Our target today is RimI, the enzyme that acetylates ribosomal protein S18, here from Eubacteriales. The sequence shown may be one domain of it.

Target, RimI: MKLMLKHLSSCYKVKQILEEDIWDVYILCKGNPTYYIYMKSEPTIENVKEDLTAFPPGKAMDDKHFVGFYKENQLIAIMDLIIEYPNNNTIFIGLFMLNKEYQGIGIGTKIINDALNFLKKEGYGCARLGFVKGNLQSEKFWTKNKFIPTGIEVEKENYTVVVMQRDL

The binder is a nanobody, a single antibody domain that usually reaches its target through three loops, CDR1, CDR2 and CDR3. Numbering simply runs along each chain, so don't expect standard antibody positions.

Starting binder: QVKLQQSGGGLVQPGGSLRLSCAASESLTDRDTMGWYRQAPGNQRELVATISSFGRTKYADSVKGRFTISRDNAKNTVYLQMNNLEPGDTAVYYCNLRRSVGVVFSINYWGQGTQVTVSS

This is the structural model for those sequences.
């Protein structure tokens, strides 16, 4: 199913991130060191390239929409969407990151709510994501946006992921 | 597709030592965690040891102080040095590569398995 990406936001221009956009994504990622501290990693150009084509088992590139949100040509957010994962009723948010200069003023909440409202109209019943356990900023953001812990935690080698879900 | 080729293993007396090796068919990345699991007949596969891309190790309680995991990124190889082996260490040992895909996803690759038998 092909998503009409422009409908993901009422306020911002939405484009699929392509290889030519990697530098801008990398700069946005470098501005968010807290995200990488909890994962015990660092952003690199190569890791950004890998994220553009990463998808879970059983999915393909046609199921993946790695998009950027733009205000007057400035990249202000990125979002990685996997449609119909883990099941046909679900949209999975693989990554969401807001430009540091736009944090704490409600822009992230607006972006998430607009995107989820559109996805609800497209027929999806829920959204799912994971955040790194211990990252209180992420936990507060997703809880404020009506995501509820599923009770599933996924242990990784360097961190634990808390899986959350929001019914649409 | 990453392929994992294991070597080592065999029969050893209690108190003896073995070293297992596992070579990956591709370069290891900073998103790869490698490890060893084991499975005795009739049991579930259990964790033995892991080593992250940053060199952080984790060991099952039953093997702490006796086993050492290490990795050589130039050779795309992980090793398990097993000392002071006990009959309870008898199992098929499987090499694992877990490649992180984003925050939540991962792909697991498994080696073919190698038998370790500790018997007098």
């Amino acid at each position: 199913m092909k998503l009409m990406l422009k409908h993901l936001s009422s306020c911002y221009k939405v484009k699929q991130i392509l290889e030519e956009d990697i530098w801008d994504v990398y700069i946005l990622c470098k501005g968010n060191p807290t995200y990488y501290i909890y994962m015990k990693s660092e952003p690199t150009i190569e890791n950004v390239k890998e994220d553009l084509t990463a998808f879970p088992p059983g999915k393909a590139m046609d199921d993946k929409h790695f998009v950027g949100f733009y205000k007057e040509n400035q990249l202000i957010a990125i979002m990685d969407l996997i449609i119909e994962y883990p099941n046909n009723n679900t949209i999975f948010i693989g990554l969401f990151m807001l430009n540091k200069e736009y944090q704490g003023i409600g822009i992230g909440t607006k972006i998430i709510n607009d995107a989820l409202n559109f996805l609800k109209k497209e027929g999806y019943g829920c959204a799912r994501l994971g955040f790194v356990k211990g990252n209180l900023q992420s936990e507060k953001f997703w809880t404020k946006n009506k995501f509820i812990p599923t009770g599933i935690e996924v242990e990784k080698e360097n961190y634990t992921v808390v899986v959350m879900q929001r019914d649409l | 597709q990453v392929k994992l080729q294991q070597s080592g293993g065999g029969l050893v007396q209690p108190g003896g030592s073995l070293r297992l090796s596992c070579a990956a068919s591709e370069s290891l990345t900073d998103r790869d965690t490698m490890g060893w699991y084991r499975q005795a007949p009739g049991n579930q596969r259990e964790l033995v040891a892991t080593i992250s891309s940053f060199g952080r190790t984790k060991y099952a309680d039953s093997v702490k102080g006796r086993f050492t995991i290490s990795r050589d990124n130039a050779k795309n190889t992980v090793y398990l040095q097993m000392n002071n082996l006990e009959p309870g260490d008898t199992a098929v040992y499987y090499c694992n590569l877990r490649r992180s895909v984003g925050v939540v996803f991962s792909i697991n690759y498994w080696g073919q398995g190698t038998q370790v038998t500790v018997s007098s």

How does it sit? We can't say: the model doesn't place this nanobody on RimI with any confidence, so its contacts are unknown. That is our first parent, and each candidate is compared with the parent of the moment. The structures are all computed, and each effect is read by comparing the interface scores a structure prediction model gives. Nothing has been measured, and whether any of these designs binds is unknown.

## Candidate 1: positions 33, 52 and 101

Three swaps arrive together: T to Y at position 33 in CDR1, S to N at position 52 in CDR2, and V to L at position 101 in CDR3. As a set, they are predicted to be tolerated, with no real change, and the parent stays. Neither version is placed reliably, so there are no contacts to explain the result. The swaps add an aromatic ring, an amide and a slightly longer greasy chain, but we can't see what any of them meets.

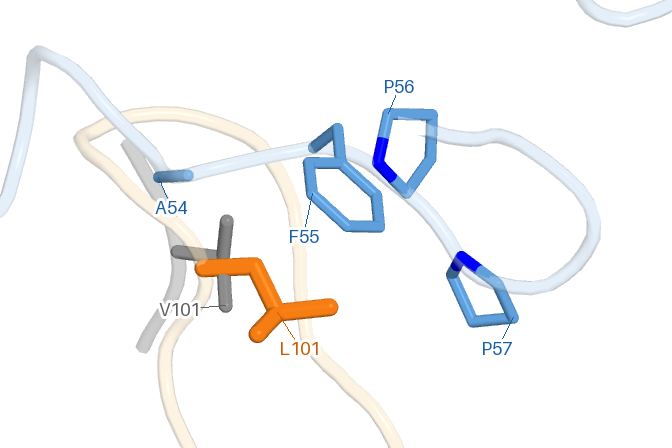
V to L at position 101, old side chain gray and new one orange, near target residues A54, F55, P56 and P57 in blue. Throughout, dashed lines are the polar contacts of just the one model drawn; only those that persist from model to model count as bonds in the text.

## Candidate 2: position 103

Now a single swap in CDR3: V to I at position 103. The predicted effect is neutral, and the parent stays. Yet the new side chain does get a believable position. I103 lies against the target's Y35, M39, F131 and V161, and its backbone hydrogen-bonds to Y159. A greasy side chain should suit such a greasy patch, but the contacts don't tell us why the prediction fails to improve.

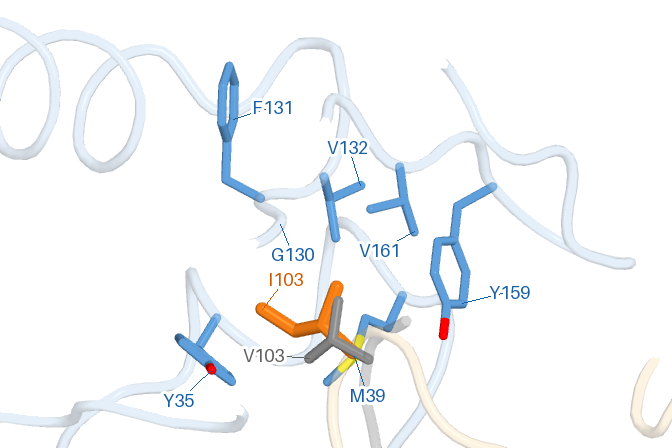
V to I at position 103, with target residues Y35, M39, F131, V132, Y159 and V161 among those drawn.

## Candidate 3: positions 54, 100 and 101

Here we have F to D at position 54 in CDR2, plus S to D at position 100 and V to F at position 101, both in CDR3. By the model, this candidate is neither more nor less likely to bind, so the parent is kept. Two new negative charges and a new ring are substantial changes in chemistry. With no dependable pose before or after, though, any separate gains and losses stay hidden.

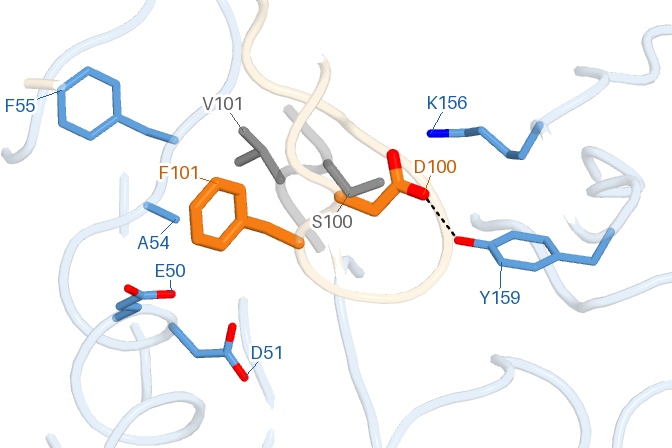
V to F at position 101 and S to D at position 100, near target residues E50, D51, A54, F55, K156 and Y159.

## Candidate 4: positions 30, 33 and 98

Two swaps fall in CDR1, D to Y at position 30 and T to S at position 33, and one in CDR3, R to V at position 98. Together they are predicted to be damaging, and the parent holds its place. The set removes one negative and one positive charge, and losing either could matter. That is only a guess: the contacts are unresolved, and the three swaps can't be separated.

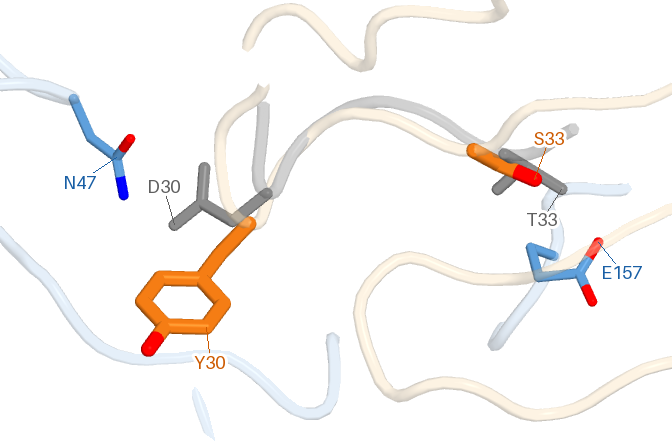
D to Y at position 30 and T to S at position 33, near target residues N47 and E157.

## Candidate 5: position 52

One swap in CDR2: S to K at position 52. It is predicted to be tolerated, with affinity expected to stay about where it was, and the parent doesn't change. A small polar side chain becomes a long, positively charged one, but no trustworthy contact appears on either side of the swap. The model offers no partner for that charge.

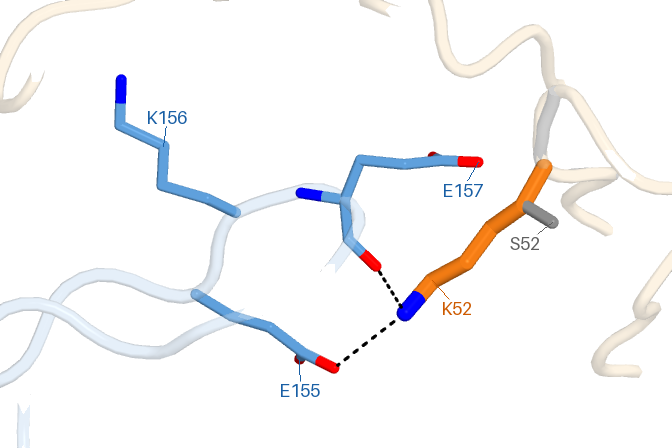
S to K at position 52, the old binder laid onto the new pose, near target residues E155, K156 and E157.

## Candidate 6: position 103

We return to position 103 in CDR3, this time with V to T. The predicted effect is again negligible, and the parent remains. T is close to V in size but carries a polar hydroxyl. Whether that hydroxyl finds a partner is unclear, because neither side chain is confidently placed.

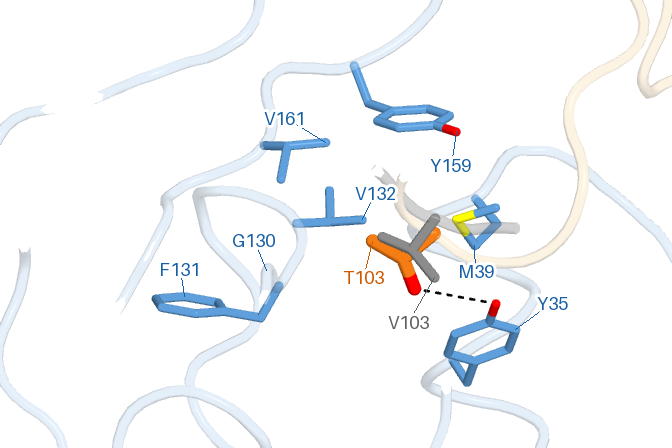
V to T at position 103, with target residues Y35, M39, F131, V132, Y159 and V161 among those drawn.

## Candidate 7: positions 50, 101 and 105

This candidate combines T to I at position 50 in CDR2 with V to T at position 101 and F to G at position 105 in CDR3. It is less likely to bind, by the model, and the parent survives. F to G deletes an entire aromatic side chain, which may well contribute. Still, no contact is resolved, and the blame can't be assigned to one swap.

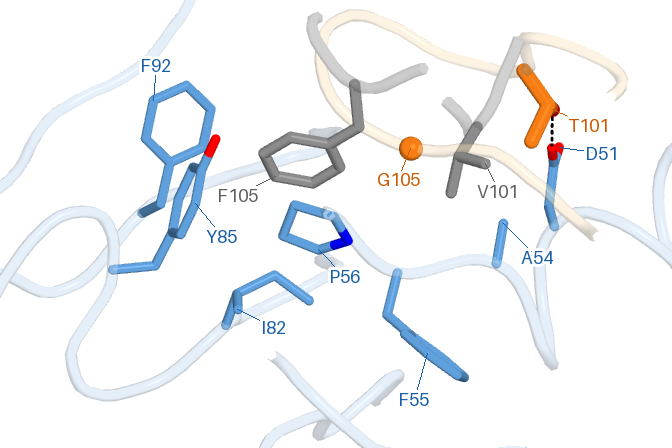
F to G at position 105 and V to T at position 101, near target residues including D51, A54, F55, P56, I82 and F92.

## Candidate 8: positions 52, 102 and 103

The swaps are S to N at position 52 in CDR2, with G to N at position 102 and V to I at position 103 in CDR3. Together they are expected to enhance affinity by a large margin, and this candidate becomes the new parent.

Now there is an interface to read. N52 hydrogen-bonds to the target's N158, and N102 to D51. I103 rests on Y35, M39, F131, V132 and Y159, while its backbone hydrogen-bonds to Y35 and Y159. Two amides with polar partners and a greasy side chain among greasy neighbors make a sensible match. V to I was neutral alone in the starting design, so the gain seems to depend on the combination.

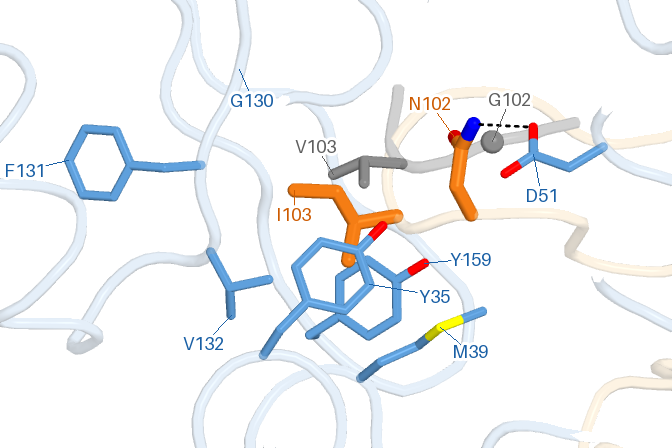
V to I at position 103 and G to N at position 102, with target residues Y35, M39, D51, F131, V132 and Y159 among those drawn.

## Candidate 9: positions 54, 100 and 104

On that parent we place F to G at position 54 in CDR2, S to T at position 100 and V to N at position 104, the last two in CDR3. The set is predicted to be advantageous, and it is carried forward.

F54 was touching the target's K40 and N158; G54 gives that up. S100 made only slight contact with M39 and Y159, whereas T100 sits firmly against M39. V104 met F92 and hydrogen-bonded to K156 through its backbone. N104 keeps F92, and its side chain now hydrogen-bonds to the backbone of G94. The CDR3 changes plausibly outweigh the lost ring, though no swap is tested alone here.

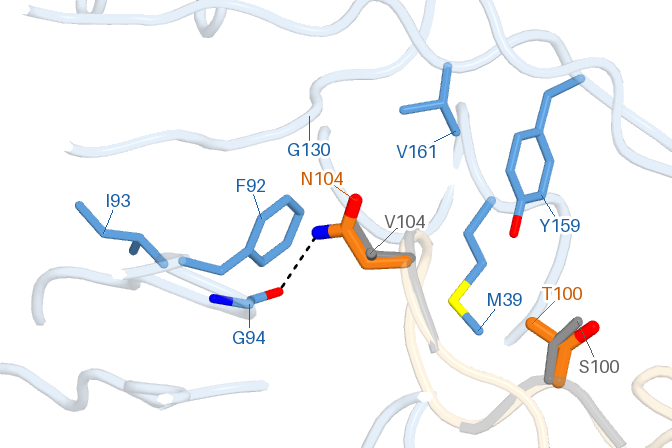
V to N at position 104 and S to T at position 100, with target residues M39, F92, G94, Y159 and V161 among those drawn.

## Candidate 10: position 33

A single CDR1 swap: T to I at position 33. The predicted effect is strongly negative, and the parent stays. Both side chains touch the target's E157, so direct contact doesn't explain the drop. Nearby, D30 and R31 lose hydrogen bonds to S41, and R31 leaves M39, although N52 gains a hydrogen bond to E157. A purely greasy side chain may simply be a poor neighbor for an acid.

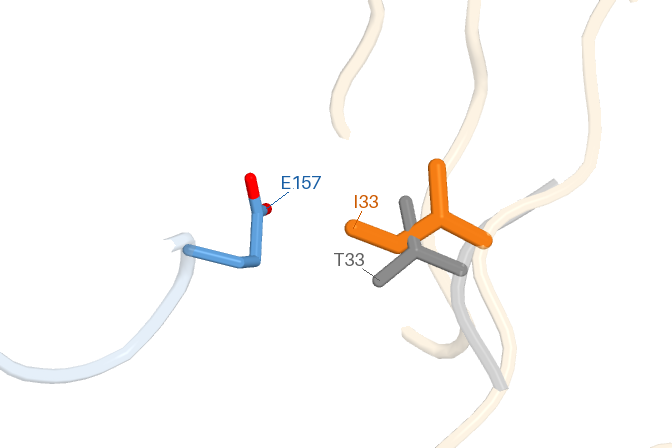
T to I at position 33, near target residue E157.

## Candidate 11: positions 103, 104 and 105

Three neighbors in CDR3 change at once: I to M at position 103, N to R at position 104 and F to H at position 105. This candidate is far less likely to bind, by the model, so the parent is retained.

In the parent, I103 fills the greasy patch around Y35, M39 and F131, N104 reaches G94, and F105 lies against A54, P56, I82, F92 and G94. Afterward, none of the three is reliably placed. Putting a charge and a more polar ring into this greasy stretch may be costly, but the swaps can't be judged one by one.

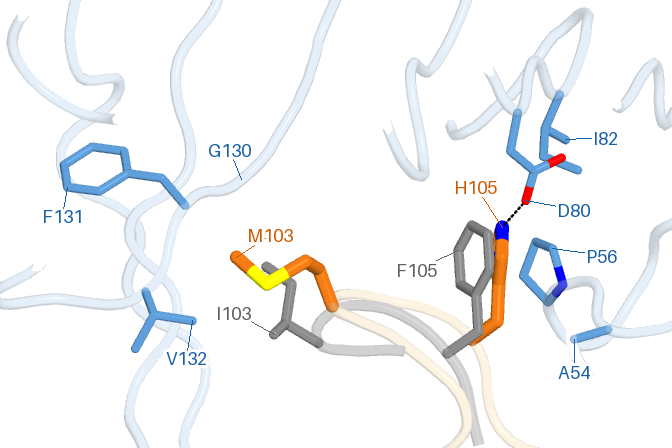
I to M at position 103 and F to H at position 105, with target residues A54, P56, D80, I82, F131 and V132 among those drawn.

## Candidate 12: position 100

Just one swap in CDR3: T to S at position 100. It is predicted to be severely damaging, and the parent stands. T100 sits against the target's M39; S100 only grazes M39 and Y159. The missing methyl group probably costs greasy contact. R31 also shifts, trading its contacts with M39 and S41 for a salt bridge with E50. Because this swap is alone, the predicted loss belongs to it.

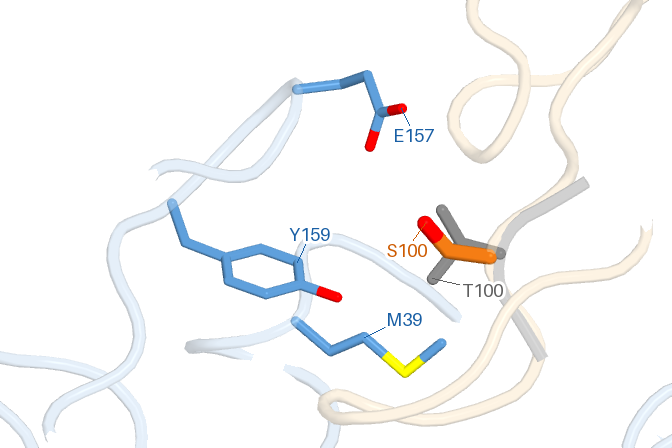
T to S at position 100, near target residues M39, E157 and Y159.

## Candidate 13: positions 30, 99 and 105

The set is D to G at position 30 in CDR1, with R to K at position 99 and F to Y at position 105 in CDR3. It is expected to reduce affinity, and the parent is unchanged.

D30 loses its hydrogen bond to S41, since G has no side chain to offer. K99 keeps the salt bridge with E50. Y105 holds the greasy contacts of F105 and adds F55 and a hydrogen bond to D80. On contacts alone, the clearest loss is at position 30, but that doesn't prove it drives the result.

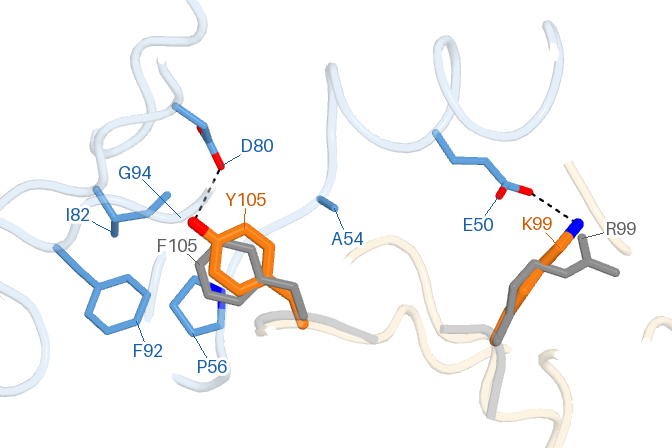
F to Y at position 105 and R to K at position 99, with target residues E50, A54, P56, D80, I82 and F92 among those drawn.

## Candidate 14: position 106

One swap near the end of CDR3: S to E at position 106. This candidate is more likely to bind, by the model, and becomes the parent. S106 had no steady contact with the target, while E106 forms a salt bridge with K156. Opposite charges offer a natural explanation. Elsewhere, R56 and N52 now engage E157, while T33 loses its close contact there.

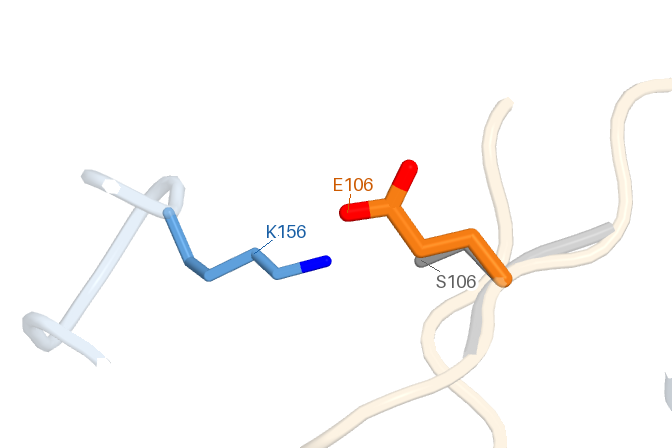
S to E at position 106, near target residue K156.

## Candidate 15: positions 31, 56 and 105

We now combine R to E at position 31 in CDR1, R to I at position 56 in CDR2 and F to Y at position 105 in CDR3. The predicted effect is heavily negative, and the parent stays.

R31 had been contacting M39, S41, E42 and N47, R56 had a salt bridge with E157, and F105 sat in its greasy surroundings. All three lose their reliable placement. Removing two positive charges from an interface with acidic target residues is a likely problem, though the shares can't be divided.

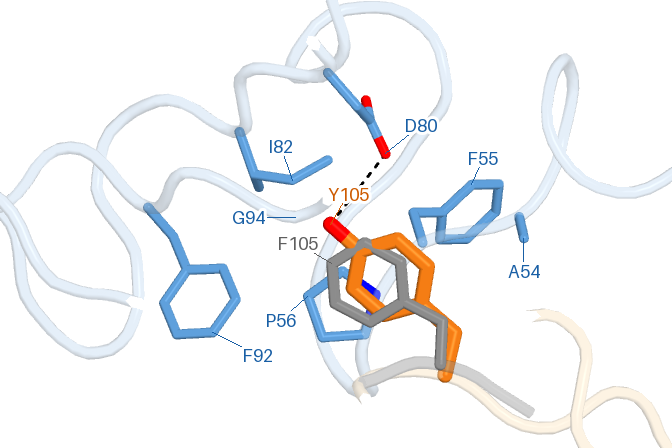
F to Y at position 105, with target residues A54, F55, P56, D80, I82 and F92 among those drawn.

## Candidate 16: positions 33, 56 and 104

The swaps are T to S at position 33 in CDR1, R to D at position 56 in CDR2 and N to H at position 104 in CDR3. They are predicted to be highly damaging together, and the parent is kept.

S33 grazes E157 much as T33 did. D56 loses the salt bridge with E157, and like charges should repel. H104 stays on F92 and adds G130, but its side chain no longer hydrogen-bonds to the backbone of G94. N52 and T100 also lose contacts. Position 56 offers the simplest explanation, but not an isolated one.

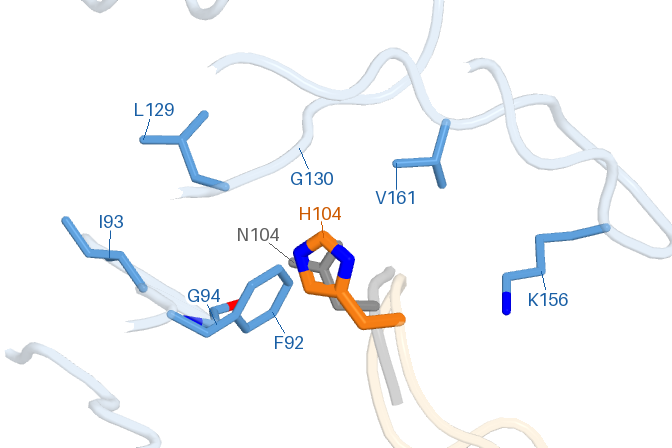
N to H at position 104, with target residues F92, G94, G130, K156 and V161 among those drawn.

## Where the design ends up

The overall best is candidate 14, predicted to be far better than the starting design, with moderate confidence in its interface.

Final binder: QVKLQQSGGGLVQPGGSLRLSCAASESLTDRDTMGWYRQAPGNQRELVATINSGGRTKYADSVKGRFTISRDNAKNTVYLQMNNLEPGDTAVYYCNLRRTVNINFEINYWGQGTQVTVSS

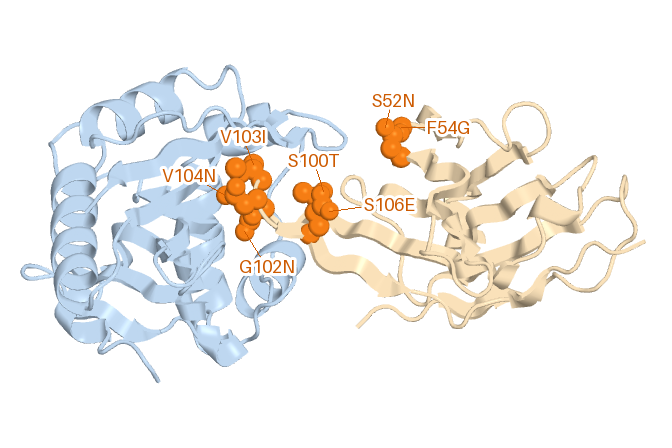
The whole final complex, with the target pale blue, the binder pale orange, and the side chains that differ from the start as orange spheres.

## What this target wants from a binder

The predictions favor a CDR3 that carries most of the interface. At position 103 they favor a greasy, branched side chain: I sits among Y35, M39, F131, V132 and Y159. It was neutral alone at the start, however, and gained only in company. At 105, an aromatic ring suits A54, F55, P56, I82 and F92. F is the safe choice; Y keeps the contacts in one model, but appears only in sets that lose.

Position 100 gives the clearest lesson: T, not S, against M39. At 104, N suits F92 and the backbone of G94, while R and H appear only in losing sets. N102 pairs with D51.

Charge does the rest. R98 and R56 face E157, R99 faces E50, and E106 answers K156, the one charge gain tested alone. In CDR1, D30 and R31 meet S41, and T33 is better left polar than made greasy. N52 in CDR2 can reach E157.

What to avoid, then, is acid facing E157, lost positive charge near the target's acids, and polar or charged replacements in the greasy CDR3 contacts. Where swaps came together, treat these as leads to test singly.